The target was a phage ABA sandwich domain-containing protein from Bragavirus, possibly a single domain of it: MISAESVFELNKKVAKKLGLDVVCFRHNFEIRERGSWTIFNPCFNVSQAWDIMYKHNISINFEEGISPAAFKNLKHTAHNVFTFDLEASHENALIAAMLVFVGE

The starting binder was a nanobody, numbered here sequentially along its chain: EVQLVESGGGLVQPGGSLRLSCTASGMIGIISYAGWYRQAPGNQRELAATIIGDDLTVYADSVKGRFTISRDKNTVYLQMNSLKPEDTAVYYCHLSISDYYDNDYDYWGQGTQVTVSS

The site had a charged side, where the nanobody's CDR1 lay against target E9 and K13 and the aspartates of CDR3 paired with target K12, K16 and R26. Beside it, CDR2 covered target S6 and a hydrophobic patch of L10, L86, I95 and L99, while the framework reached target F84 to E87. All structures and binding effects described here are predictions, and none was measured. Each step mutated the parent, meaning the best nanobody so far, and was compared with it.

The first step, D55E+V58R+D102Y, sent predicted affinity sharply down. In the parent, D55 hydrogen-bonded to target S6, V58 sat on target L86 and L99, and D102 formed salt bridges with target K12 and R26. The variant could not be placed reliably. Putting a charge against leucines and removing those bridges were both plausible costs, but the mutations could not be separated.

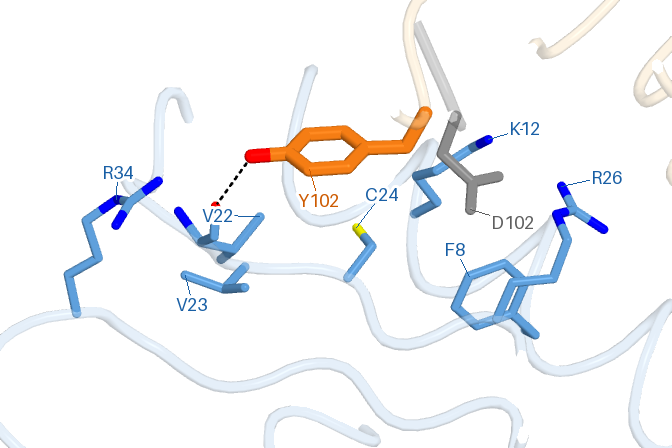
D102Y near target F8, K12 and R26, with the old side chain gray, the new one orange and target residues blue. Here and below, any dashes link polar atoms that lie close in one sampled model; the description keeps to bonds found in a majority of the models.

With V58L+S98G, computed binding stayed level, and the parent was kept. The leucine still touched target L86 but exchanged L99 for A88, while the glycine gave up a hydrogen bond from CDR3 to target K12. Either both changes were tolerated or they offset each other.

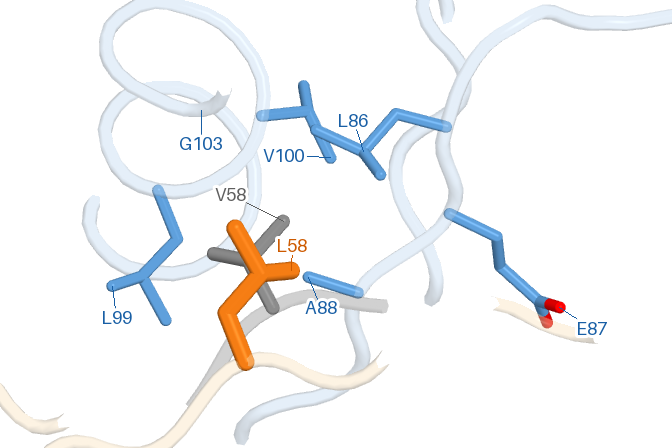
V58L among target L86, A88 and L99.

L56H made predicted affinity fall steeply. The CDR2 leucine had nestled against target S6, L10, I95 and L99, and with histidine no dependable complex emerged. A flat, polar ring was probably a poor match for that largely aliphatic surface.

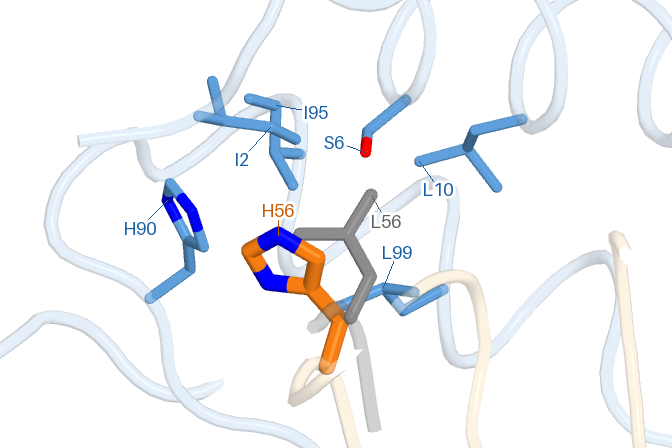
L56H beside target S6, L10, I95 and L99.

Computed binding went up with S32G, which became the parent. The CDR1 serine had rested on target E9, which the glycine only grazed. Elsewhere, nanobody K64 gained a hydrogen bond to the backbone of target E87 as Y59 lost one. These contacts offered no clear explanation.

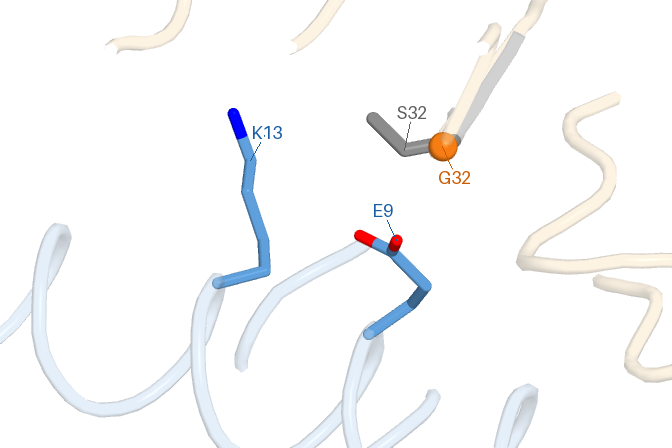
S32G near target E9 and K13.

Next came S98K+D102I, and predicted affinity dropped far below the parent's, leaving no trustworthy pose. The pair removed the hydrogen bond from S98 to target K12 and the salt bridges from D102 to target K12 and R26. It also added a positive charge, so CDR3 presumably no longer complemented this basic surface.

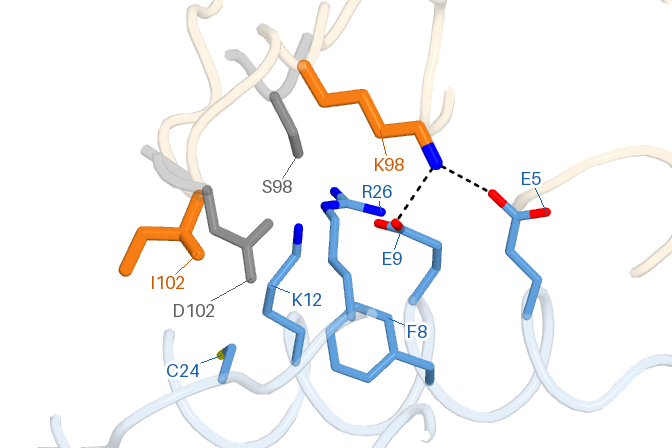
S98K+D102I near target E9, K12, C24 and R26.

For L56Q, computed binding went down heavily. The leucine had contacted target S6, L10 and I95, whereas the glutamine variant had no reliable placement. Glutamine is flexible and close to leucine in size, so its polarity seemed the likelier problem.

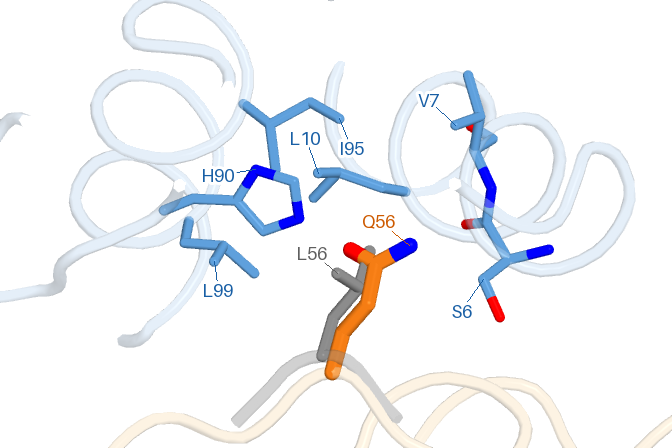
L56Q, overlaid on the earlier design's pose, near target L10, I95 and L99.

G53N raised predicted affinity and was carried forward. The CDR2 glycine had only skimmed target S6 and E9, but asparagine lay against E5, S6 and E9 and hydrogen-bonded to S6. A small polar side chain apparently filled unused space along this helix, outweighing a lost hydrogen bond between nanobody D54 and target S6.

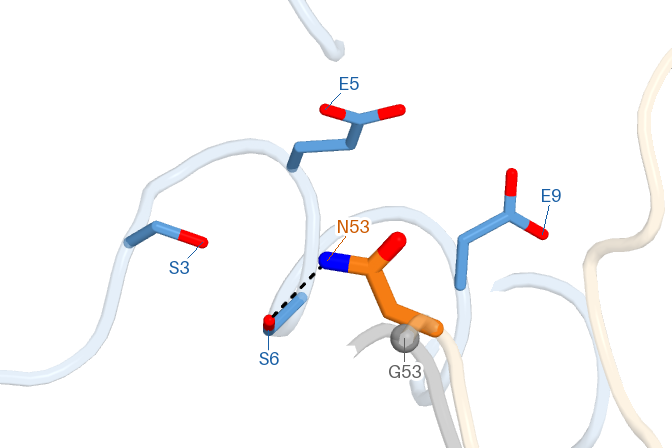
G53N alongside target E5, S6 and E9.

The reversion G32S brought computed binding down, so glycine stayed. Serine again leaned on target E9 without a hydrogen bond, nanobody D102 moved close to the like charge of E9, and nanobody I30 left target R26. In this setting the hydroxyl may have taken up room without finding a partner.

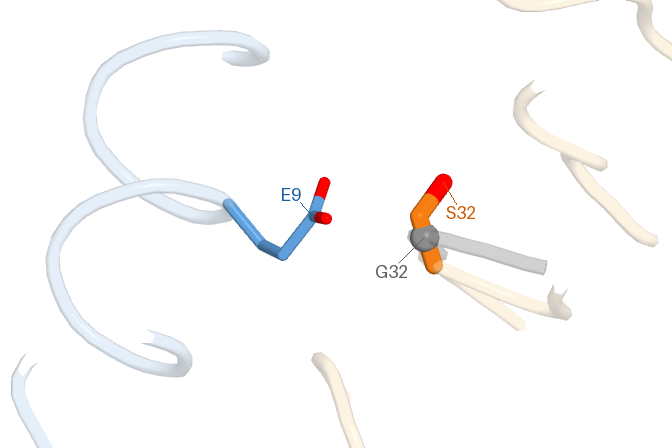
G32S next to target E9.

I30V left predicted affinity essentially unchanged and was not retained. The CDR1 isoleucine had rested against target R26, while the shorter valine just brushed E5 and R26, and nanobody Y33 gained a hydrogen bond to target K16. Close packing at position 30 therefore seemed dispensable.

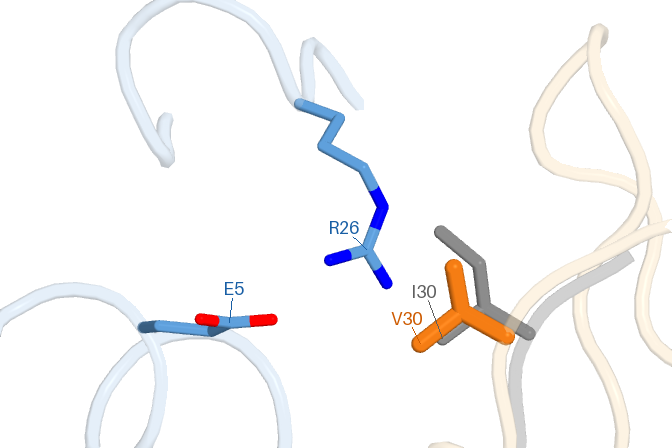
I30V near target E5 and R26.

With S96R, computed binding went down by a wide margin. The CDR3 serine had scarcely reached target K16, but arginine placed a positive charge near both K13 and K16. Repulsion from these lysines was the likely cause.

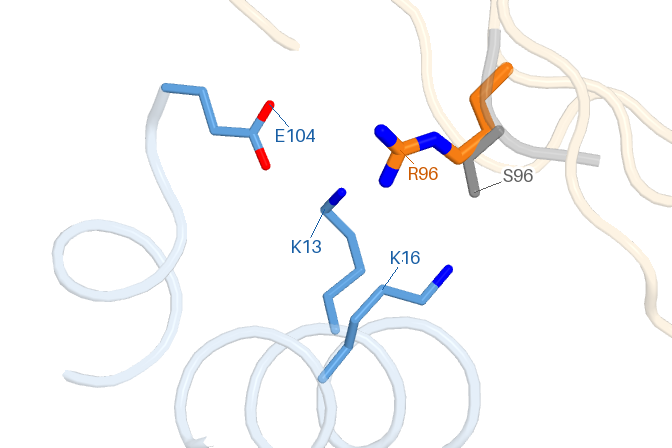
S96R near target K13, K16 and E104.

Predicted affinity rose with Y33S+D55E, giving a new parent. Serine kept the tyrosine's contact with target K13 and added a hydrogen bond to it. Glutamate preserved the aspartate's bond to target S6, and its extra methylene apparently let it reach I2 and hydrogen-bond to both the side chain and backbone of S3. Nanobody D104 also gained a salt bridge with target K16. Either mutation could have driven the gain, though D55E was evidently compatible with a good interface despite the first step.

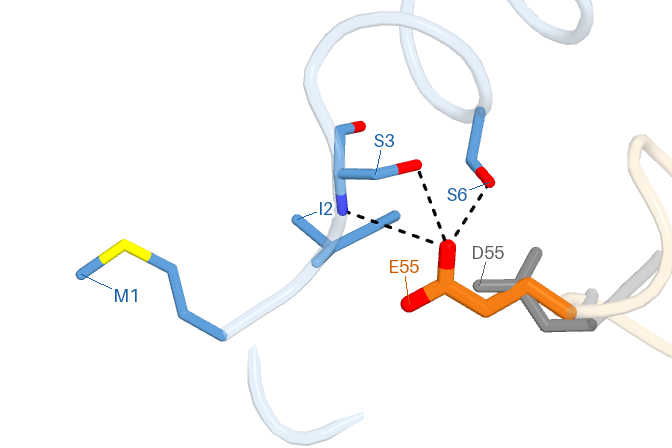
D55E beside target M1, I2, S3 and S6.

I52P caused a large fall in predicted affinity, with no credible pose. The CDR2 isoleucine had spanned target E9, L10 and K13. Proline has less reach and lacks a backbone NH, so it may have both lost that packing and distorted the loop.

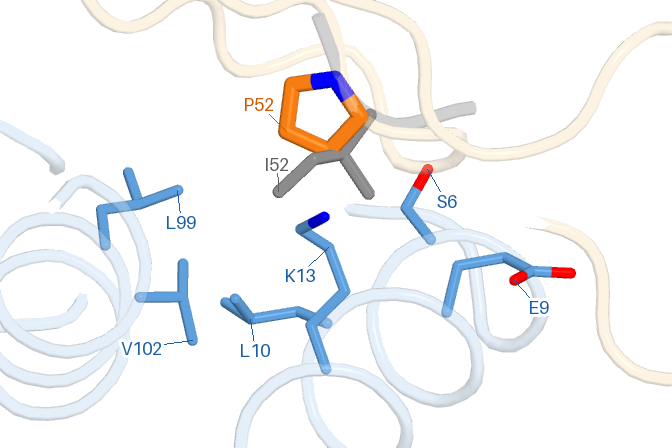
I52P, overlaid on the earlier design's pose, near target E9, L10 and K13.

After N53H+E55Q+V58M, computed binding was far lower. Histidine hydrogen-bonded to target E5 instead of S6, glutamine kept the bonds to S3 and S6 but lost the charge, and methionine left target L86 to sit on L99 and G103. The bridge between nanobody D104 and target K16 also disappeared. With so much contact preserved, the size of the loss was hard to explain or assign to one mutation.

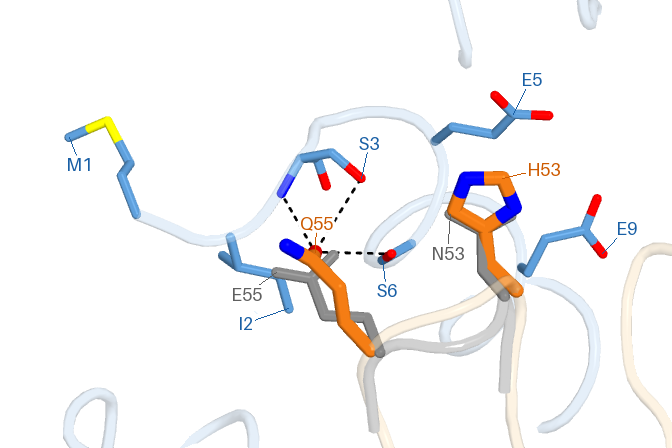
N53H+E55Q near target I2, S3, E5 and S6.

S96A made no appreciable difference to predicted affinity, and the parent stood. Neither serine nor alanine held a lasting contact with the target, suggesting that the hydroxyl contributed little.

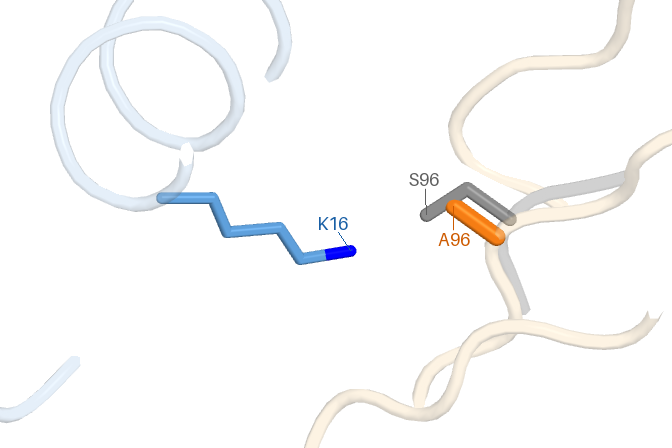
S96A near target K16.

I30D+G32S+S96A sent computed binding up and replaced the parent. Aspartate gave up the isoleucine's contact with target R26 without forming a stable new one, and alanine just grazed target K13. Serine 32 now hydrogen-bonded to target E9 and K13, where earlier it had merely packed on E9. Its new neighbours, perhaps including the smaller S33, may have allowed this, but no mutation could be credited alone.

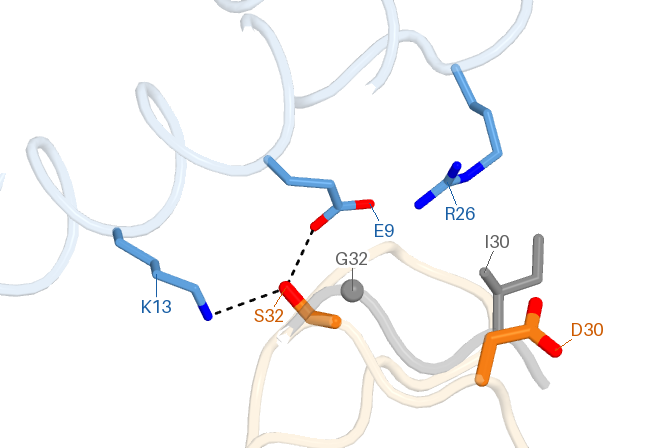
I30D+G32S near target E9, K13 and R26.

With S33N+L56D, predicted affinity fell sharply and the complex could not be modelled with confidence. S33 had hydrogen-bonded to target K13, and L56 had covered target I2, S6, L10 and L99. A carboxylate on that hydrophobic patch would fit the earlier losses at position 56, although S33N may have contributed.

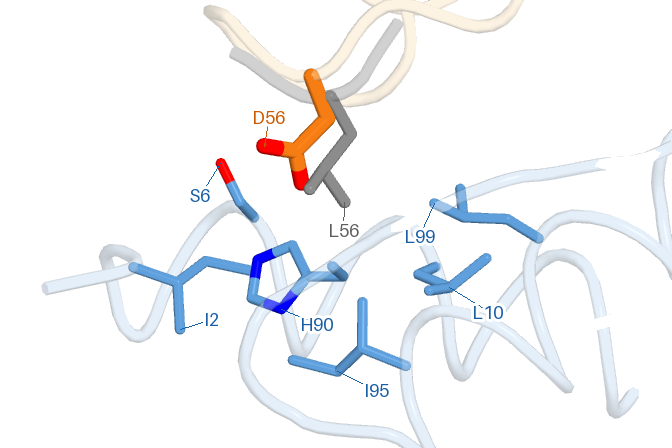
L56D, overlaid on the earlier design's pose, near target I2, L10, I95 and L99.

The best design overall carried I30D+Y33S+G53N+D55E+S96A, with position 32 back at serine. Its interface was confidently modelled, and its predicted affinity was far above that of the starting nanobody: EVQLVESGGGLVQPGGSLRLSCTASGMIGDISSAGWYRQAPGNQRELAATIINDELTVYADSVKGRFTISRDKNTVYLQMNSLKPEDTAVYYCHLAISDYYDNDYDYWGQGTQVTVSS

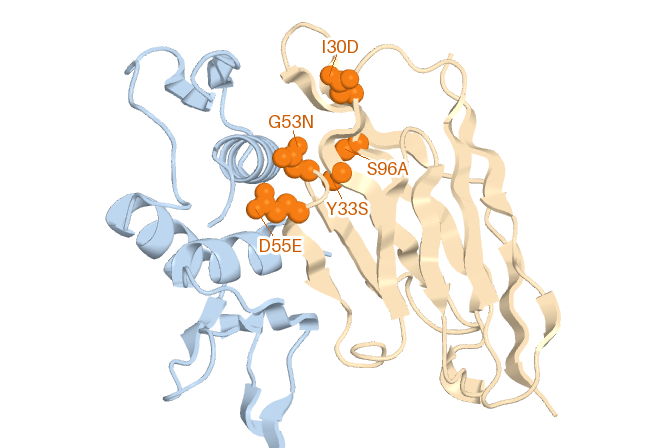
The final complex, with the target pale blue, the nanobody pale orange and side chains that differ from the start as orange spheres.

For this target, the predictions favored an aliphatic core in CDR2: L56 on target I2, L10 and L99, I52 along target E9 and K13, and valine or perhaps leucine at 58 against target L86. Around it they favored hydrogen-bonding side chains, with N53 on target S6, E55 on target S3 and S6, and S33 on target K13, the last two tested as a pair. Position 32 suited a small residue, glycine when serine only packed, and serine in the design where it bonded to target E9 and K13. The best design also kept an acidic CDR3, with D102, D104 and D106 meeting target K12, K13, K16 and R26, and a small neutral residue at 96. The predictions argued against polar or charged residues at 56, proline at 52 and positive charge facing the target's lysines, and, less directly, against arginine at 58 or losing the aspartate at 102.